Q: What surface of the target does the binder cover?

A: The target is TsaE, a tRNA threonylcarbamoyladenosine biosynthesis protein from Chloroflexota. The binder, a nanobody, covers a patch of helices and neighbouring loops. Every structure and binding outcome here is predicted, and none is measured.

Q: These are the sequences, numbered sequentially along each chain rather than by an antibody scheme.

Target: MNHYSVTLQGLDKTAALGAVIAEHLRPGDRVLLHGEMGAGKTTLARSIGAALQAAPPLSSPTFILLSEHSGRLPIWHLDAYRLGPGADPNASGLLDERQLLGVTLIEWPEYFGITADGLLGASDLHLTITGSDEGVRSVDLRTGDAERLAAIAAQWQAQHVGATER

Starting nanobody: QVQLQESGGGLVQAGGSLRLSCAASGSISGVLAMTWYRQAPGKQREWVATMYINGATRYASSVEGRFTLSRDNAKNTVYLQMNSLKPEDTAVYYCNLYIAPVDYWGQGTQVTVSS

Folding the sequences together gives this model.
């Protein structure tokens, strides 16, 4: 399985998805957040960060291009939109080998030439967030690690089914 | 819309204690992060401590072992117990509650620690 879609009705479901994703993150992983402005990328990033117990908590990147946090793993949070199209994070000195020790959350990865439909790495988790009418969000998950994606999907479905069965 | 009111600040001598409160106008049971920040005059706002939805807490190294977060969900209130206060703890303390996607902020409460 290299593709899984989740429909989120309500903000509590965004927090729940963030917690499920966080449980499957490992050192060296990149979480790549795609979507239009206002689609909910920062909200999902902050939900993942909260589940990882990011300290300080994640916030919207405003004046700092890359923020660093401690947590269950080291966490880096980067908004590539602020770099402009065609940016190279390695040439700028923003990213280096330290990201292999933890998780990097990247909003607007397209600005680095990383597209949602591009080649899939095993350490890359692509999250594409789209809004719909009535405030419903859809999140499409893609990765080169098919076993991990299947585990994420199974855990998400079990939490839905378990809640309903009670 | 949630309204926050901080209280419990004041003047205290070094080595003393204060308990800050952050009372919310609505339920805090769904809050993803409950955070205290502080800002001394002429300095950048500094993170102090965070409690997450599961009750886990993390503290800035400058306050760890001296400050303790707690909450009372029945009163919709978050507390910061501050012990062994130092003059360096003098600041306006701000409460922040993150209820996705919105940050809610209080007005701040002054803490002054005299030497």
């Amino acid at each position: 399985m290299n593709h899984y879609s989740v429909t989120l009705q309500g903000l509590d479901k965004t927090a729940a998805l963030g917690a499920v994703i966080a449980e499957h993150l490992r050192p060296g992983d990149r979480v790549l957040l795609h979507g239009e402005m206002g689609a909910g990328k920062t909200t999902l990033a902050r939900s993942i960060g909260a589940a990882l117990q990011a300290a300080p908590p994640l916030s919207s990147p405003t004046f700092i291009l890359l923020s660093e946090h401690s947590g269950r793993l080291p966490i880096w949070h980067l908004d590539a939109y602020r770099l402009g199209p065609g940016a190279d994070p390695n040439a700028s000195g923003l990213l280096d080998e330290r990201q292999l020790l933890g998780v990097t959350l990247i909003e607007w990865p397209e600005y680095f030439g990383i597209t949602a439909d591009g080649l899939l790495g095993a350490s890359d988790l692509h999250l594409t967030i789209t809004g719909s009418d009535e405030g419903v969000r859809s999140v499409d998950l893609r990765t080169g690690d098919a076993e991990r994606l299947a585990a994420i999907a199974a855990q998400w479905q079990a939490q839905h089914v378990g809640a309903t069965e009670r | 819309q949630v309204q926050l009111q901080e209280s419990g600040g004041g003047l205290v001598q070094a080595g003393g204690s204060l308990r800050l409160s952050c009372a919310a106008s609505g339920s805090i049971s769904g809050v993803l992060a409950m955070t205290w920040y502080r800002q001394a005059p002429g300095k950048q706002r500094e993170w102090v401590a965070t409690m997450y939805i599961n009750g886990a807490t993390r503290y800035a190294s400058s306050v760890e072992g001296r400050f303790t977060l707690s909450r009372d969900n029945a009163k919709n209130t978050v507390y910061l117990q501050m012990n062994s206060l130092k003059p360096e703890d003098t600041a306006v303390y701000y409460c922040n509650l993150y209820i996705a996607p919105v940050d809610y902020w209080g007005q701040g409460t002054q803490v002054t620690v005299s030497s």

The first candidate changes the binder's serine 29 to histidine, at a CDR1 position with no steady target contact. Does it bind better?

A: No, it is predicted to bind worse. His29 finds no steady partner either, so the contacts leave the drop unexplained. The starting design remains the parent, the best design so far, on which each candidate is built.

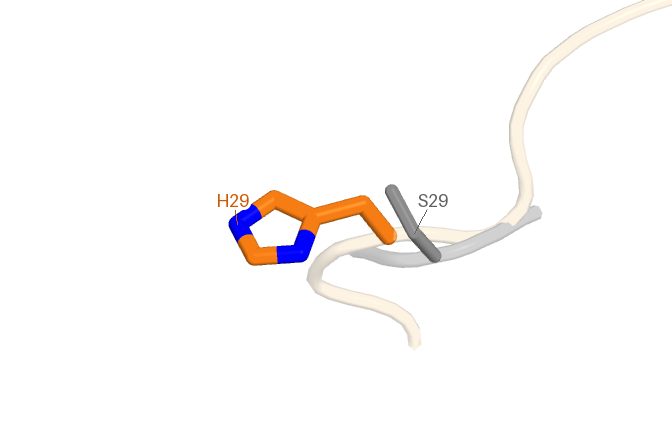
Serine 29 to histidine, with no target residue near enough to draw; close-ups show old side chains in gray, new ones in orange and target residues in blue. Throughout, dashed lines are the polar contacts of just the one model drawn; a bond that most other predictions lack is treated as absent in the text.

Q: Isoleucine 28 to leucine in CDR1 comes with isoleucine 99 to threonine in CDR3. Neither isoleucine steadily touches the target. Which way does the pair push binding?

A: Sharply upward in the prediction, making this the parent. Leu28 has no steady contact, but Thr99's backbone hydrogen-bonds to target Arg46. The binder's Gly30 gains a backbone bond to target Asp12, and its Leu32 reaches target Arg46 and Ser47. The loops may seat better, though neither mutation can be credited alone.

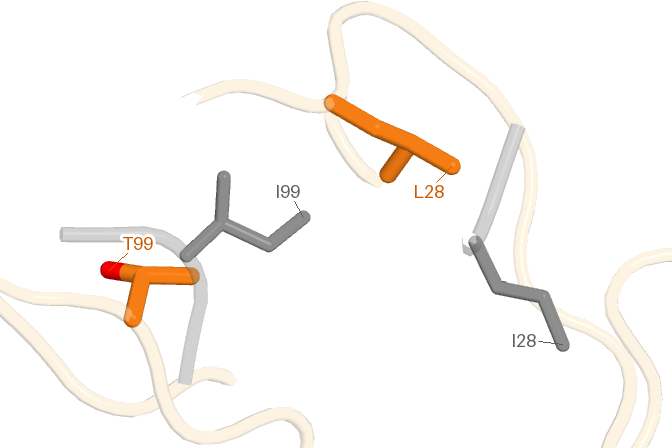
Isoleucine 28 to leucine and isoleucine 99 to threonine, with no target residue near enough to draw.

Q: Arg58 in CDR2 lies against target Gln53, Ala55 and Gly71, while Asp103 in CDR3 forms a salt bridge with target Arg46. Imagine arginine 58 to asparagine with aspartate 103 to tryptophan. How would affinity compare?

A: Predicted affinity is far lower, and the binder cannot be placed reliably. Either losing arginine's reach or adding tryptophan's bulk could be responsible.

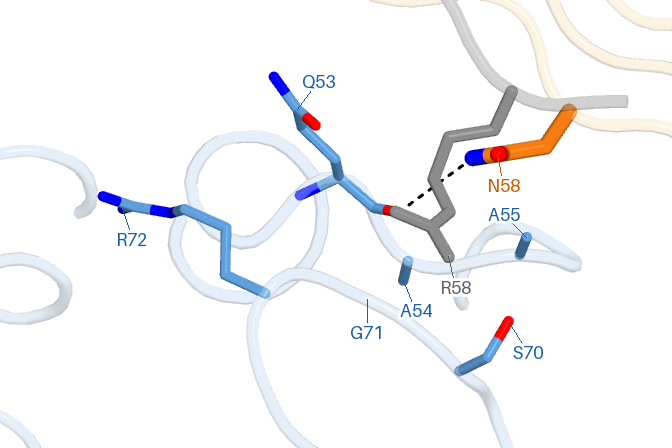
Arginine 58 to asparagine, near target Gln53, Ala55 and Gly71.

Q: Leu32 in CDR1 nestles among target Ala15, Arg46, Ser47 and Ala50. Is leucine 32 to methionine a gain-of-binding mutation?

A: No, it is predicted to lose heavily. Met32 keeps only the Ser47 and Ala50 contacts. Branched leucine probably fills this space between helices better than a slender, flexible chain.

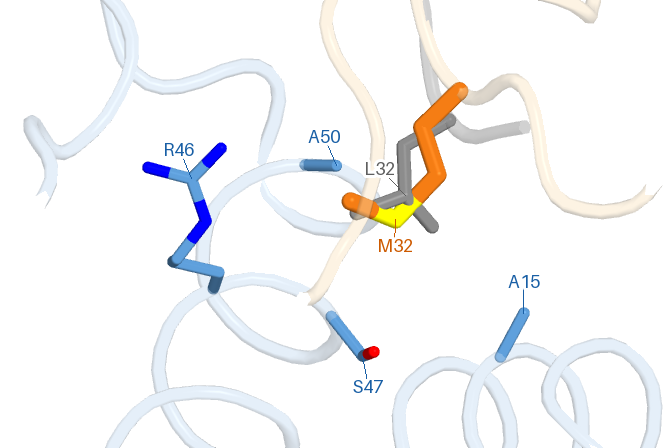
Leucine 32 to methionine, among target Ala15, Arg46, Ser47 and Ala50.

Q: Tyr52 in CDR2 rests on target Ala50 and Gln53 and hydrogen-bonds to the Gln53 and Ala54 backbone. Arg58 covers target Gln53, Ala55 and Gly71. Is binding preserved, improved or reduced by tyrosine 52 to tryptophan with arginine 58 to tyrosine?

A: Greatly reduced, as modelled. Trp52 touches more residues but loses the Gln53 backbone bond. Tyr58 hydrogen-bonds to Gln53 but misses Gly71, and CDR1 loses several contacts. The larger rings may shift the whole binder.

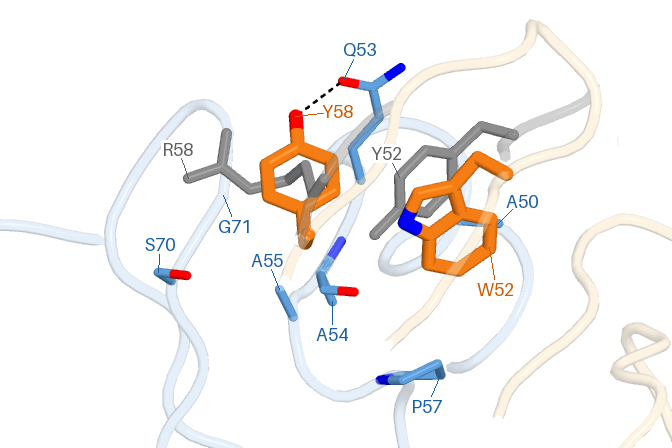
Tyrosine 52 to tryptophan and arginine 58 to tyrosine, around target Ala50, Gln53, Ala54 and Ala55.

Q: Does tyrosine 52 to histidine with proline 101 to tryptophan weaken the hold? Tyr52 makes those backbone bonds, and Pro101 in CDR3 touches target Leu11 and Thr43.

A: Yes, the predicted hold is much weaker, with no trustworthy arrangement of the complex. Histidine may be too short for tyrosine's bonds, or tryptophan too large for proline's place.

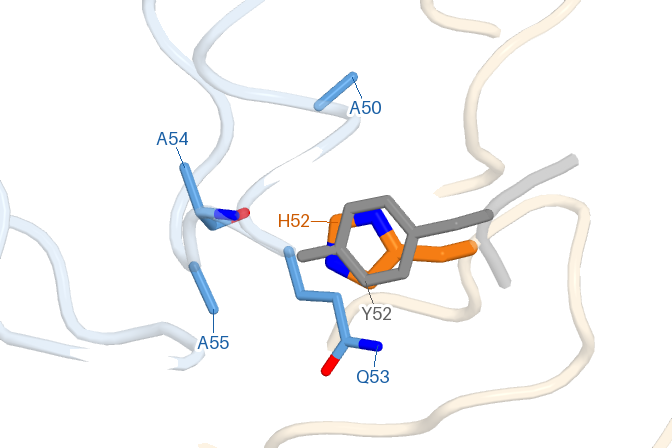
Tyrosine 52 to histidine, near target Ala50, Gln53 and Ala54.

Q: Thr99's backbone bonds to target Arg46, and Pro101 meets target Leu11 and Thr43. Does threonine 99 to arginine with proline 101 to leucine bind better?

A: No, far worse by prediction, and the binder's position is uncertain. A positive charge near Arg46 may be repelled, or leucine may crowd the loop.

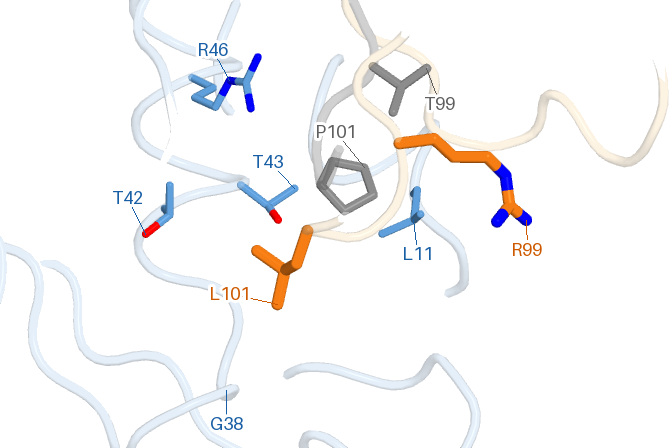
Threonine 99 to arginine and proline 101 to leucine, near target Leu11, Thr43 and Arg46.

Q: In this parent, Ser29 grazes target Leu11 and Asp12. In which direction does serine 29 to leucine move binding?

A: Downward, as computed. Leu29 only brushes the same pair, and the binder's Pro101 loses target Thr43. The greasy side chain seems to find nothing to bury against.

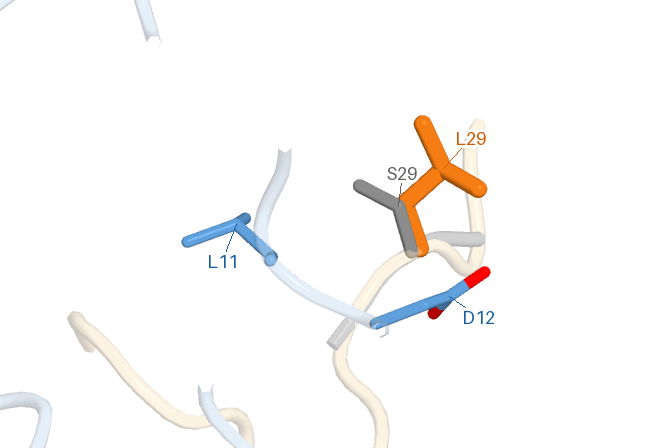
Serine 29 to leucine, beside target Leu11 and Asp12.

Q: Ala56 in CDR2 sits against target Gln53. How would a candidate differing only by alanine 56 to isoleucine compare?

A: Its expected affinity is much lower. Ile56 still touches Gln53, but the binder's Tyr52 loses its bond to that residue's backbone. The added bulk plausibly pushes the loops apart.

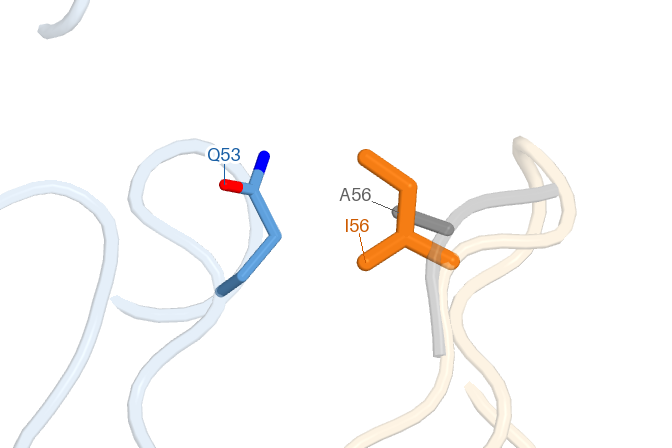
Alanine 56 to isoleucine, beside target Gln53.

Q: Thr50 in CDR2 contacts target Pro57. Does threonine 50 to valine count as a gain?

A: No, it is a predicted loss. Val50 keeps Pro57, and the binder's Tyr98 gains a bond to the target's Arg46 backbone, but CDR1 loses contacts with target Asp12, Ala15 and Arg46. The two side chains are similar in shape, so threonine's hydroxyl may help position the binder.

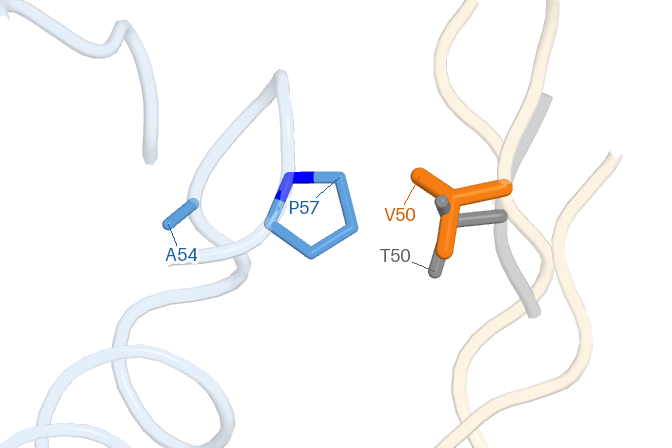
Threonine 50 to valine, near target Ala54 and Pro57.

Q: Asp103 has its salt bridge to target Arg46. Does aspartate 103 to asparagine preserve, improve or reduce binding?

A: It improves predicted binding and becomes the parent. Asn103 hydrogen-bonds to Arg46 instead. The charge appears dispensable, though the contacts do not show why the neutral amide does better.

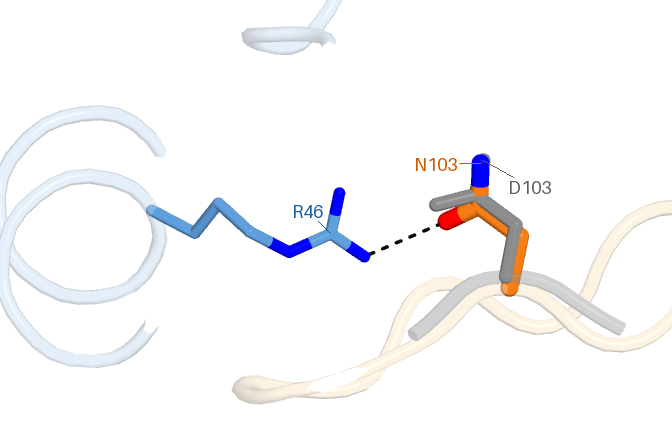
Aspartate 103 to asparagine, beside target Arg46.

Q: Val31 in CDR1 only skims target Asp12. Does valine 31 to isoleucine loosen the hold?

A: No, the modelled hold is about the same, so the parent stays. Ile31 also skims Asp12, and its extra carbon apparently adds little.

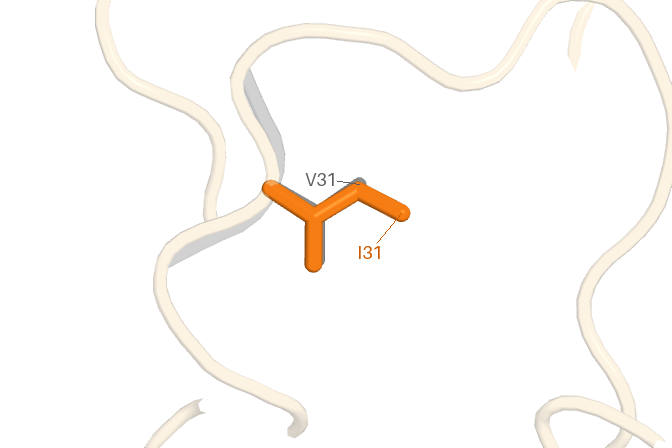
Valine 31 to isoleucine, with no target residue near enough to draw.

Q: Ser29 brushes target Leu11 and Asp12, Pro101 touches target Leu11 and Thr43, and Val102's backbone bonds to target Arg46. Does combining serine 29 to histidine, proline 101 to alanine and valine 102 to glutamate give better binding?

A: Yes, it is predicted to be better, and all three carry forward. His29 stays peripheral, Ala101 keeps only Leu11, and Glu102 retains the backbone bond, while the binder's Asn103 loses its bond to Arg46. Glutamate might suit the nearby positive charge, but no salt bridge appears. The contacts do not explain the gain, and His29 alone fared worse in the starting design.

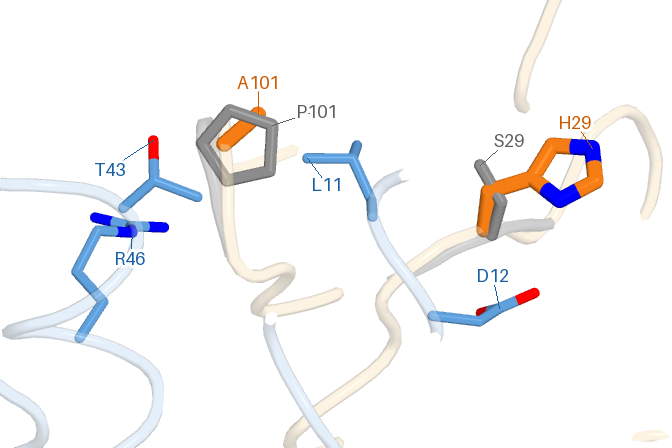
Proline 101 to alanine and serine 29 to histidine, near target Leu11, Asp12, Thr43 and Arg46.

Q: Tyr52 still lies on target Ala50 and Gln53, bonding to the Gln53 and Ala54 backbone. Where does tyrosine 52 to tryptophan alone send binding?

A: Steeply downward in the prediction. Trp52 touches Ala50, Gln53 and Ala54 but makes neither hydrogen bond, although the binder's Arg58 picks one up. Both tryptophan candidates lose this position's bond to the Gln53 backbone, suggesting that tyrosine's hydroxyl matters more than ring area.

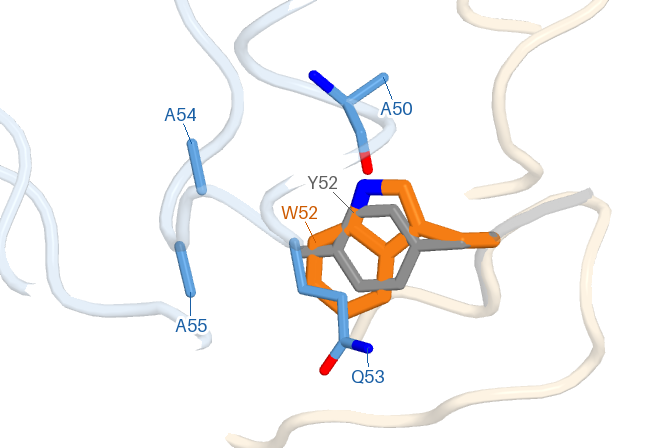
Tyrosine 52 to tryptophan, near target Ala50, Gln53 and Ala54.

Q: Ala101 touches target Leu11. What affinity would alanine 101 to isoleucine give relative to the parent?

A: Lower, as computed. Ile101 reaches only Leu11 despite its size. Space seems limited, which also fits the candidates carrying tryptophan or leucine here.

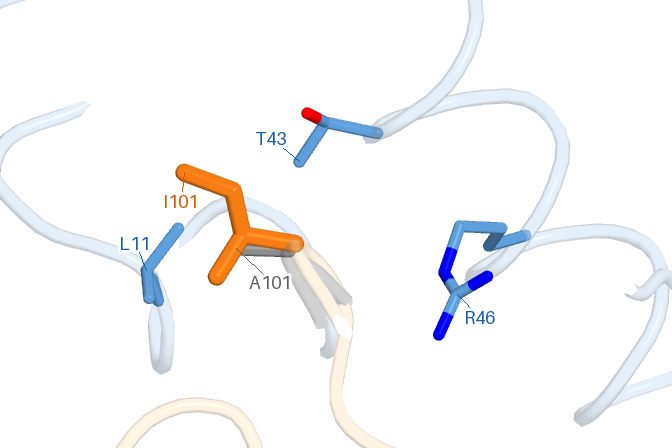
Alanine 101 to isoleucine, near target Leu11, Thr43 and Arg46.

Q: His29 grazes target Leu11 and Asp12, and Asn103 grazes target Arg46. Tyr98 in CDR3 lies against target Arg46, Pro57 and Leu58, bonding to the Leu58 backbone. Do histidine 29 to tyrosine, tyrosine 98 to aspartate and asparagine 103 to aspartate together gain binding?

A: No, the predicted loss is large. Tyr29 remains marginal. Asp98 forms a salt bridge with Arg46, and both aspartates meet target Ser59, but binder residues 99, 100 and 102 lose their backbone bonds to Arg46. CDR3 seems to rearrange, with the new contacts a poor substitute for that network and the ring.

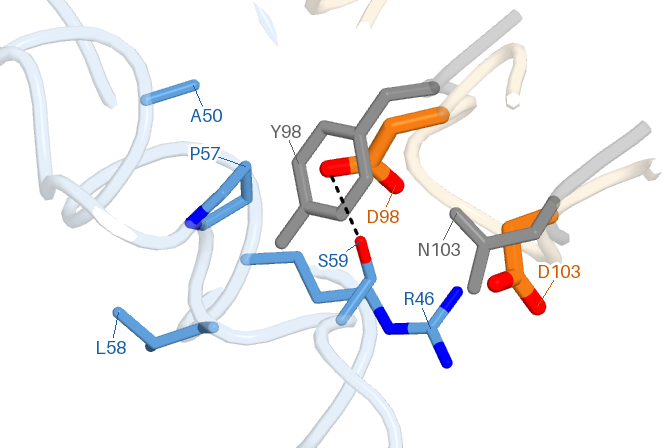
Tyrosine 98 to aspartate and asparagine 103 to aspartate, near target Arg46, Pro57, Leu58 and Ser59.

Q: Leu32 contacts target Ala15, Arg46, Ser47 and Ala50. Arg58 spans target Gln53, Ala55 and Gly71, hydrogen-bonding to Gln53 and the Gly71 backbone. Is binding preserved, improved or reduced by leucine 32 to serine with arginine 58 to tyrosine?

A: Strongly reduced in the prediction. Ser32 merely brushes Ala50, Tyr58 misses Gly71, and the binder's Gly30 and Tyr52 each lose a hydrogen bond. Serine probably leaves a gap, though either mutation could contribute.

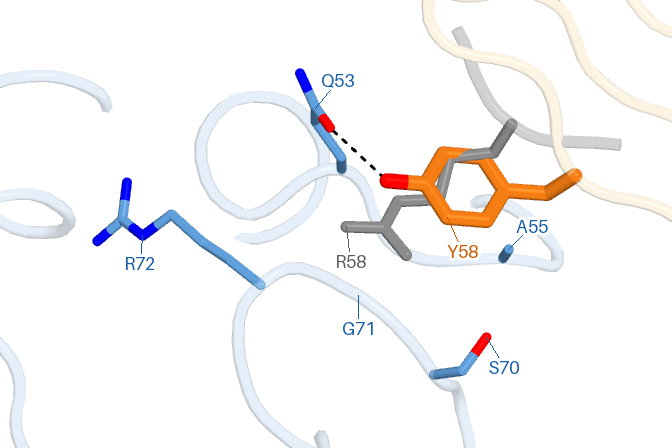
Arginine 58 to tyrosine, near target Gln53, Ala55 and Gly71.

Q: Which design is best overall?

A: The current parent, with Leu28, His29, Thr99, Ala101, Glu102 and Asn103. It is predicted to bind far better than the start, through a confidently modelled interface.

Final nanobody: QVQLQESGGGLVQAGGSLRLSCAASGSLHGVLAMTWYRQAPGKQREWVATMYINGATRYASSVEGRFTLSRDNAKNTVYLQMNSLKPEDTAVYYCNLYTAAENYWGQGTQVTVSS

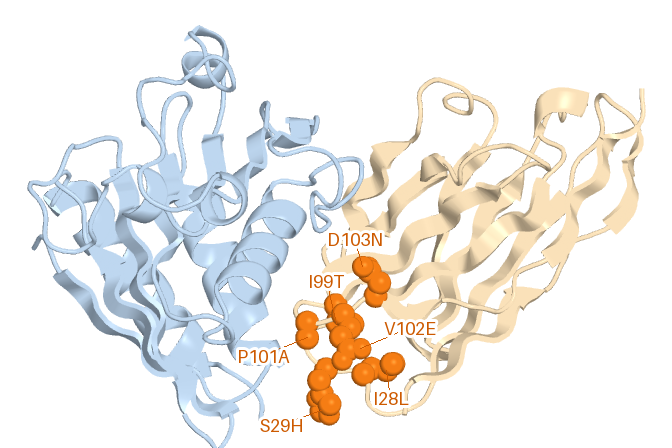
The final complex, with the target pale blue, the binder pale orange and side chains that differ from the start as orange spheres.

Q: What does this target want from a binder?

A: The predictions favor a CDR3 whose backbone at 99, 100 and 102 bonds to target Arg46, flanked by Tyr98, with a compact residue at 101 against target Leu11 and neutral asparagine at 103. In CDR1, they favor branched leucine at 32 between the helices and Gly30's backbone bond to target Asp12.

Along the target's loop from Gln53 to Pro57, they favor hydrogen-bonding tyrosine at binder position 52, small alanine at 56 and threonine at 50, with framework Trp47 against target Ala55 and Pro56. Long Arg58 reaches target Gly71, though it is never mutated alone.

They disfavor extra bulk at 52, 56 and 101, a slimmer or smaller side chain at 32, and trading the backbone bonds around Arg46 for a salt bridge.